Engineer: The target is the hybrid sensory histidine kinase BarA from Methanothrix: MPTRSKLNILLAEDNPVNQMTALIILKKLGYRADTANNGHEVLLALEDHPYDLVLMDIQMPEMDGIEATKIIRKRWPQGPKIIVVTAFDPEICRDLCYEVGADDFLNKPVKPEELDAAIERSMGEVFKAVS

The starting antibody Fv is: VH: QITLKESGPTLVKPTQTLTLTCTVSGFSLTRYLVHWIRQPPGKALEWLGVISYSGKTFYNAAFMSRLTITKDNSKNQVVLTMNNMDPVDTATYYCARNPGSSLSFAYWGQGTLVTVSS VL: DIQMTQSPSSLSASVGDRVTITCKASQDVSFFLAWYQQKPGKAPKLLIYDRNKRQTGVPDRFSGSGYGTDFTFTISSLQPEDIATYFCQQMNENVFTFGQGTKLEIK

How does it sit?

Analyst: Every structure and outcome here is computed, not measured. Numbering is sequential along each chain, and residues not marked heavy or light are the target's. Heavy CDR2 surrounds Glu91, while heavy Leu103 rests on a hydrophobic patch of Phe88, Ile92 and Leu96. The light chain covers the loop around Gln59 and reaches Phe88.

Engineer: Heavy Ser52 hydrogen-bonds to Glu91. Before I order heavy S52N, does it hurt binding?

Analyst: Yes, predicted binding suffers badly, and no reliable pose emerges. The longer amide probably fits poorly where a small hydroxyl meets the carboxylate.

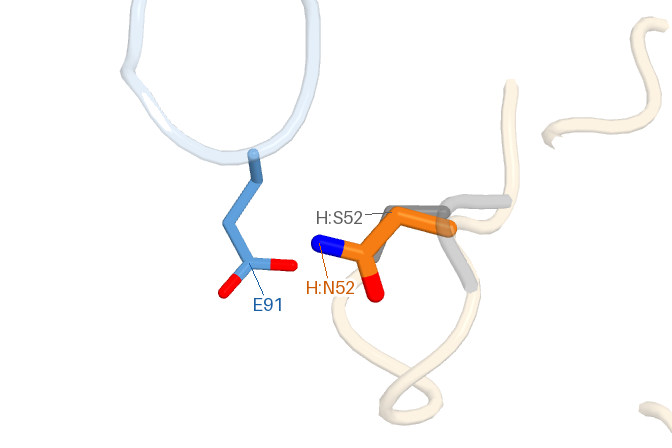
Heavy S52N overlaid on the earlier pose near Glu91, with the old side chain gray, the new orange and target residues blue. Throughout, dashed lines are the polar contacts of just the one model drawn; a bond that most other predictions lack is treated as absent in the text.

Engineer: Does binding survive heavy P99R with light F32L, E93N and V95E? Only light Phe32 has steady contacts, with Ile58, Gln59 and Phe88.

Analyst: No, it is predicted to weaken. The pose is uncertain, and no single mutation can be blamed.

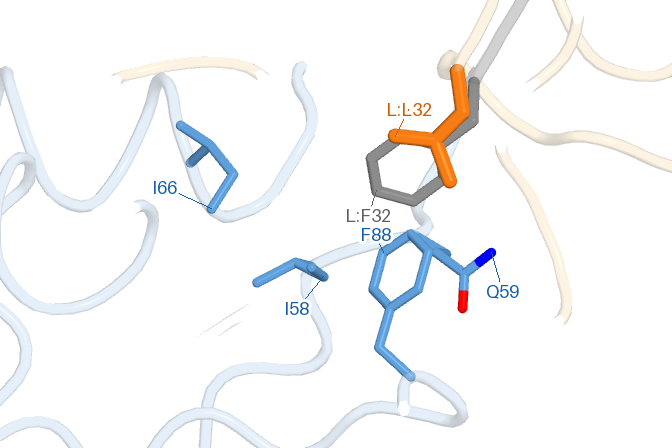
Light F32L with target Ile58, Gln59, Ile66 and Phe88.

Engineer: Heavy Arg31 forms a salt bridge with Asp95. Is heavy R31K tighter or looser than the best design so far?

Analyst: Much looser in the prediction, with no dependable pose. The charge is retained, so arginine's reach or hydrogen-bonding geometry may matter in this design.

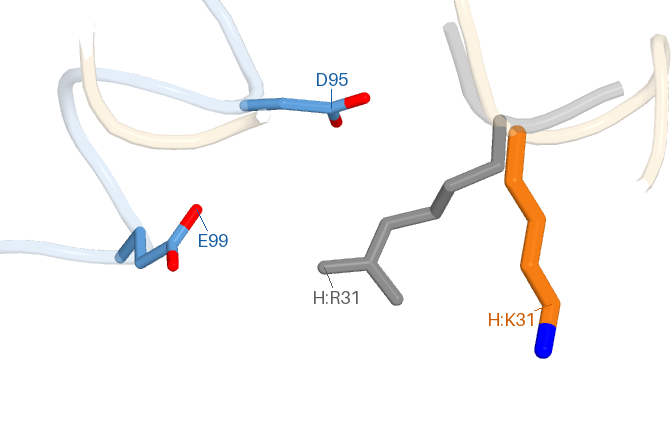
Heavy R31K with target Asp95 and Glu99.

Engineer: Do heavy S54R, F58Y and S101G with light F32I hurt? Heavy Ser54 hydrogen-bonds to Glu91, heavy Phe58 lies against Asp89, Glu91 and Ile92, heavy Ser101 grazes Leu96 and Glu99, and light Phe32 sits as before.

Analyst: Yes, predicted binding suffers. Crowding around Glu91 is plausible, but without a trustworthy pose the cause stays open.

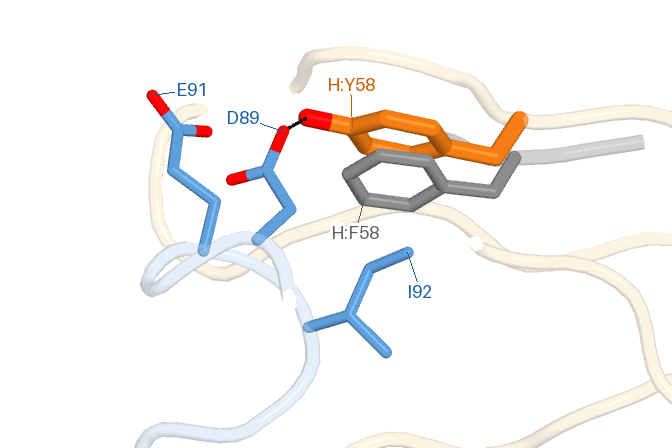
Heavy F58Y with target Asp89, Glu91 and Ile92.

Engineer: Does binding survive heavy F105L with light E93G? Neither original residue steadily touches the target.

Analyst: Yes, and it is predicted to improve, so both carry forward. Heavy Leu105 makes no steady contact, and light Gly93 brushes Phe88 and Ile92. Light Lys53 gains contact with Glu67 and light Phe96 with Ile92, while light Asn94 loses Asp89 and light Tyr67 loses its hydrogen bond to Met60. Removing a negative charge near this acidic surface may help, though neither mutation is isolated.

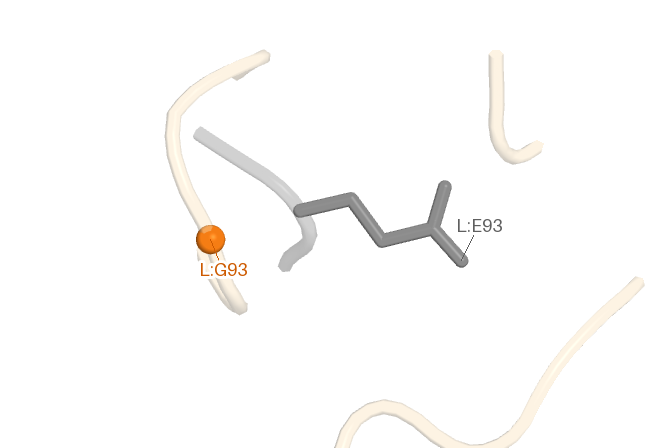
Light E93G, with the old binder overlaid on the new pose and no target residue close enough to draw.

Engineer: Heavy S52G and F58A change the serine bonded to Glu91 and the ring against Asp89, Glu91 and Ile92. Tighter or looser?

Analyst: Far looser, as modelled, with no settled pose. Losing both hydroxyl and ring likely strips the support around Glu91.

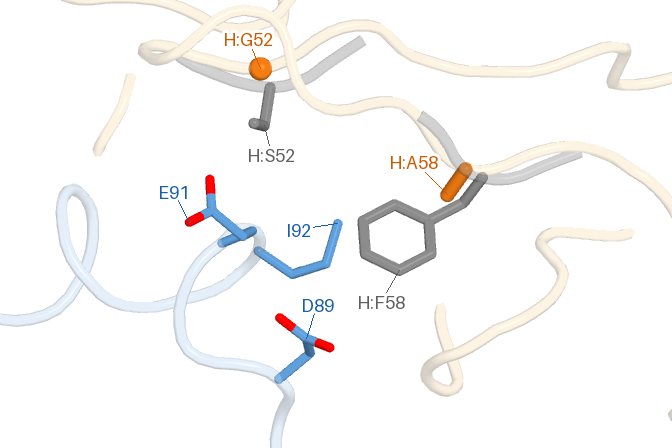
Heavy S52G and F58A overlaid on the earlier pose, with target Asp89, Glu91 and Ile92.

Engineer: Next come heavy Y53H, N98R and G100Y with light F32L. Heavy Tyr53 contacts Glu91, Arg94 and Asp95, heavy Asn98 has no steady partner, heavy Gly100 skims Asp95, Leu96 and Glu99, and light Phe32 meets Gln59 and Phe88. Do they hurt?

Analyst: No, they greatly help predicted binding, and all four are kept. Heavy Arg98 lies against Leu96 and forms a salt bridge with Glu99. Heavy Tyr100 rests on Glu99 and hydrogen-bonds to its backbone. Heavy His53 retains only Glu91, and light Leu32 keeps both partners. Engaging Glu99 plausibly drives the gain, but the credit belongs to the set.

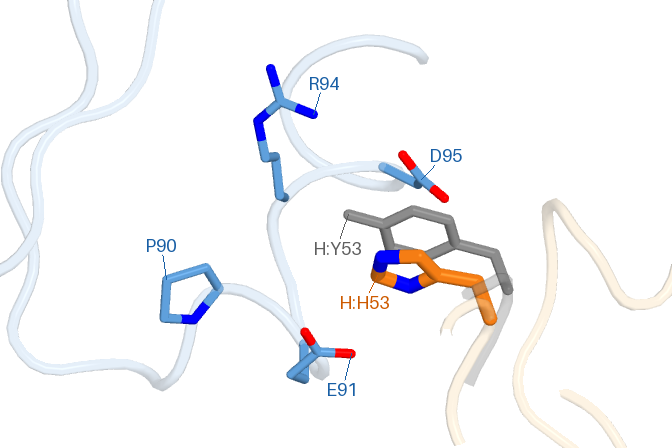
Heavy Y53H with target Pro90, Glu91, Arg94 and Asp95.

Engineer: Does binding survive heavy Y100F with light S30G? That tyrosine holds Glu99, and the serine touches Gln59.

Analyst: No, it is expected to weaken. Heavy Phe100 still meets Glu99 but lacks the hydrogen bond, and heavy Leu103 loses Phe88. Light Gly30 hardly reaches Gln59, although the backbone of light Phe31 gains a bond to it. Either mutation could be responsible.

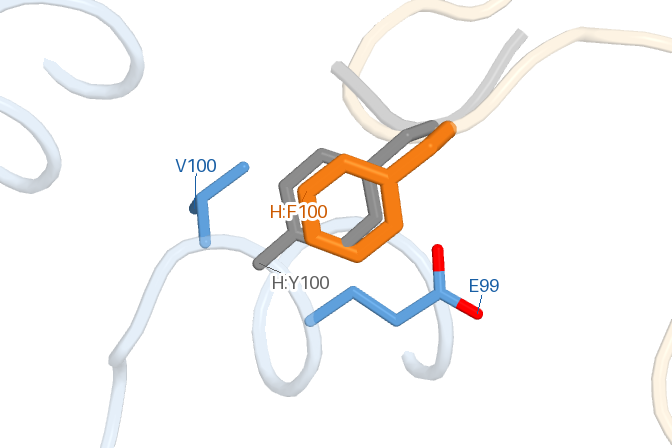
Heavy Y100F with target Glu99 and Val100.

Engineer: Take heavy T30V and S101R with light S30G and G93L. Heavy Thr30 has no steady contact, heavy Ser101 makes a backbone hydrogen bond to Lys70, light Ser30 touches Gln59, and light Gly93 brushes Phe88 and Ile92. Tighter or looser?

Analyst: Looser, by prediction. Heavy Arg101 reaches Lys70, Glu99 and Val100, light Leu93 meets Ala87, and heavy Lys56 pairs with Asp89, while heavy Val30 adds no contact. However, light Gly30 nearly loses Gln59, and heavy Arg31 loses its salt bridge, by now with Glu99. The contacts don't settle the cause.

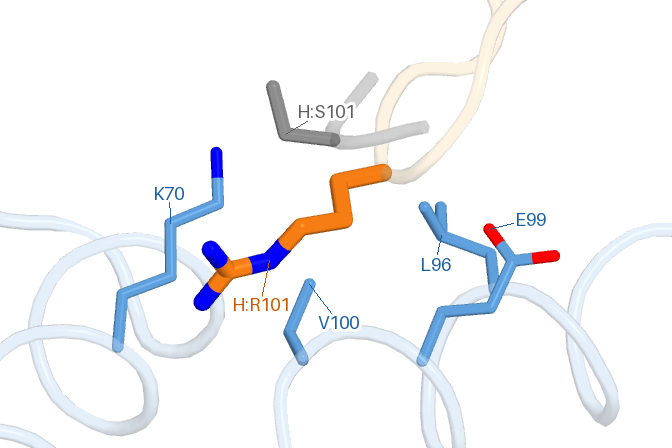
Heavy S101R with target Lys70, Leu96, Glu99 and Val100.

Engineer: Light Leu32 sits against Gln59 and Phe88. Before light L32Y goes on the order sheet, does it hurt?

Analyst: Yes, computed binding drops sharply. Tyrosine keeps both partners, and light Tyr67 loses Met60, which hardly explains so large a drop. Since phenylalanine was accommodated earlier, the added hydroxyl may be unwelcome.

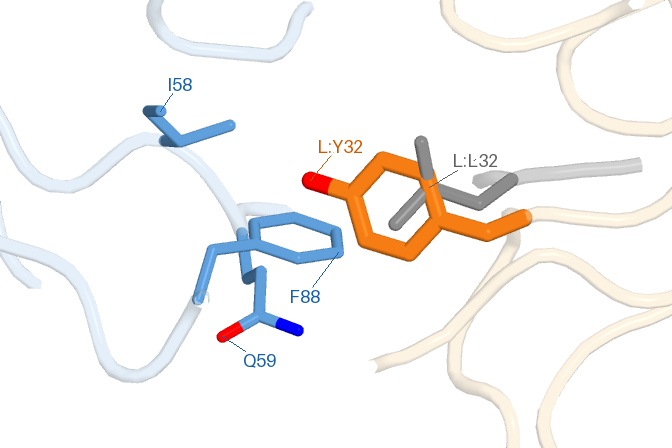
Light L32Y with target Ile58, Gln59 and Phe88.

Engineer: Does binding survive heavy R31K, S54T and L103V with light F96Y? In that order, the current residues contact Glu99, Glu91, the hydrophobic patch and Ile92.

Analyst: No, predicted binding weakens greatly, leaving no credible pose. Heavy R31K already fared badly alone, and valine may be too short for the patch, but their shares are unknown.

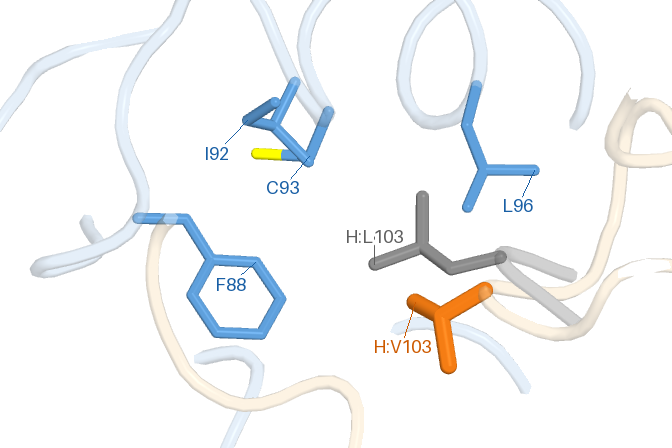
Heavy L103V overlaid on the earlier pose, with target Phe88, Ile92, Cys93 and Leu96.

Engineer: Heavy Ser101 bonds to Lys70 through its backbone. Is the heavy S101G candidate tighter or looser than the best design so far?

Analyst: Tighter in the prediction, so it carries forward. Glycine keeps that bond and adds a backbone bond to Glu99, although heavy Arg31 loses its salt bridge there. Glycine's flexibility probably lets the loop settle against the helix.

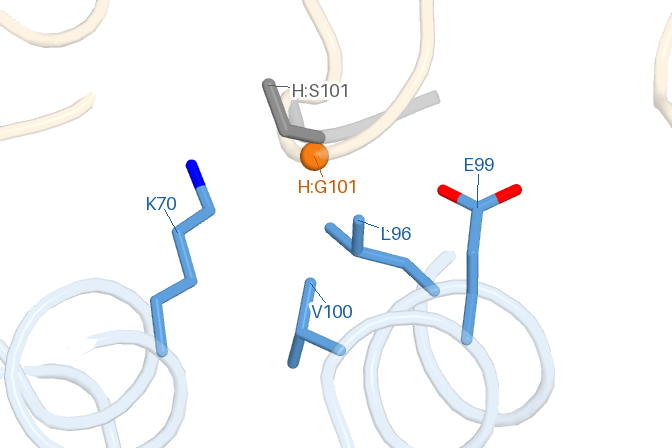
Heavy S101G with target Lys70, Leu96, Glu99 and Val100.

Engineer: Heavy Tyr100 rests on Glu99, and light Met91 grazes Phe88. Does heavy Y100H with light M91I hurt?

Analyst: Yes, modelled binding suffers. Histidine still meets Glu99 and isoleucine sits more fully against Phe88, so the contacts offer no clear explanation.

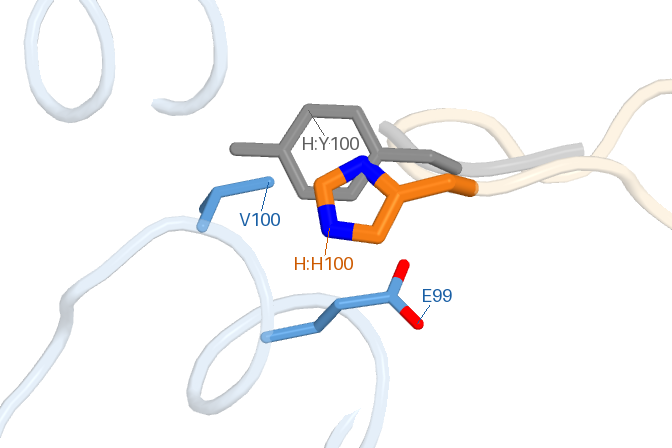
Heavy Y100H with target Glu99 and Val100.

Engineer: Does binding survive heavy G101I, S102E and L103I with light F31K? Heavy Gly101 bonds to Lys70 and Glu99, heavy Ser102 skims Leu96, heavy Leu103 covers the patch, and light Phe31 contacts Ile58, Gln59 and Asp64.

Analyst: No, it is predicted to weaken severely, with no convincing pose. Branching near the backbone may distort heavy CDR3, and glutamate may repel the acidic helix, but neither effect is isolated.

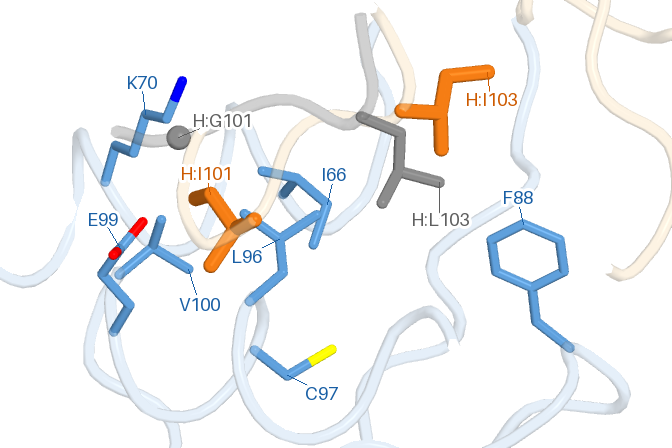
Heavy G101I and L103I overlaid on the earlier pose, with target residues including Lys70, Phe88, Leu96 and Glu99.

Engineer: Which design is best overall?

Analyst: The candidate combining heavy Y53H, N98R, G100Y, S101G and F105L with light F32L and E93G, predicted to bind far better than the start: VH: QITLKESGPTLVKPTQTLTLTCTVSGFSLTRYLVHWIRQPPGKALEWLGVISHSGKTFYNAAFMSRLTITKDNSKNQVVLTMNNMDPVDTATYYCARRPYGSLSLAYWGQGTLVTVSS VL: DIQMTQSPSSLSASVGDRVTITCKASQDVSFLLAWYQQKPGKAPKLLIYDRNKRQTGVPDRFSGSGYGTDFTFTISSLQPEDIATYFCQQMNGNVFTFGQGTKLEIK

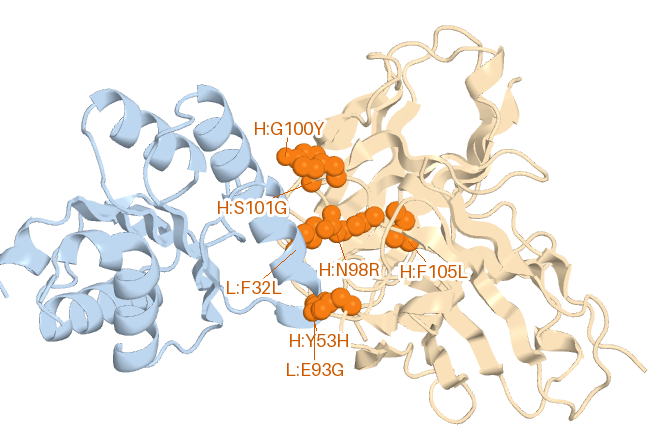
The final complex, with the target pale blue, the binder pale orange and mutated side chains as orange spheres.

Engineer: What does this target want from a binder?

Analyst: The predictions favor small hydroxyls at heavy 52 and 54 for Glu91, with phenylalanine at heavy 58 alongside. On the hydrophobic patch, they favor leucines at heavy 103 and light 32. Around Glu99, they favor the combination of positive heavy Arg98, aromatic heavy Tyr100 and flexible heavy Gly101. Light Ser30 and Phe31 cover Gln59, while light Lys53 pairs with Asp64 and Glu67.

The clearest things to avoid are asparagine at heavy 52, lysine at heavy 31 and tyrosine at light 32, each predicted to be very costly alone. Bulk at heavy 101 and replacements for heavy Tyr100 or Leu103 also look unfavorable, though that evidence comes only from combined mutations.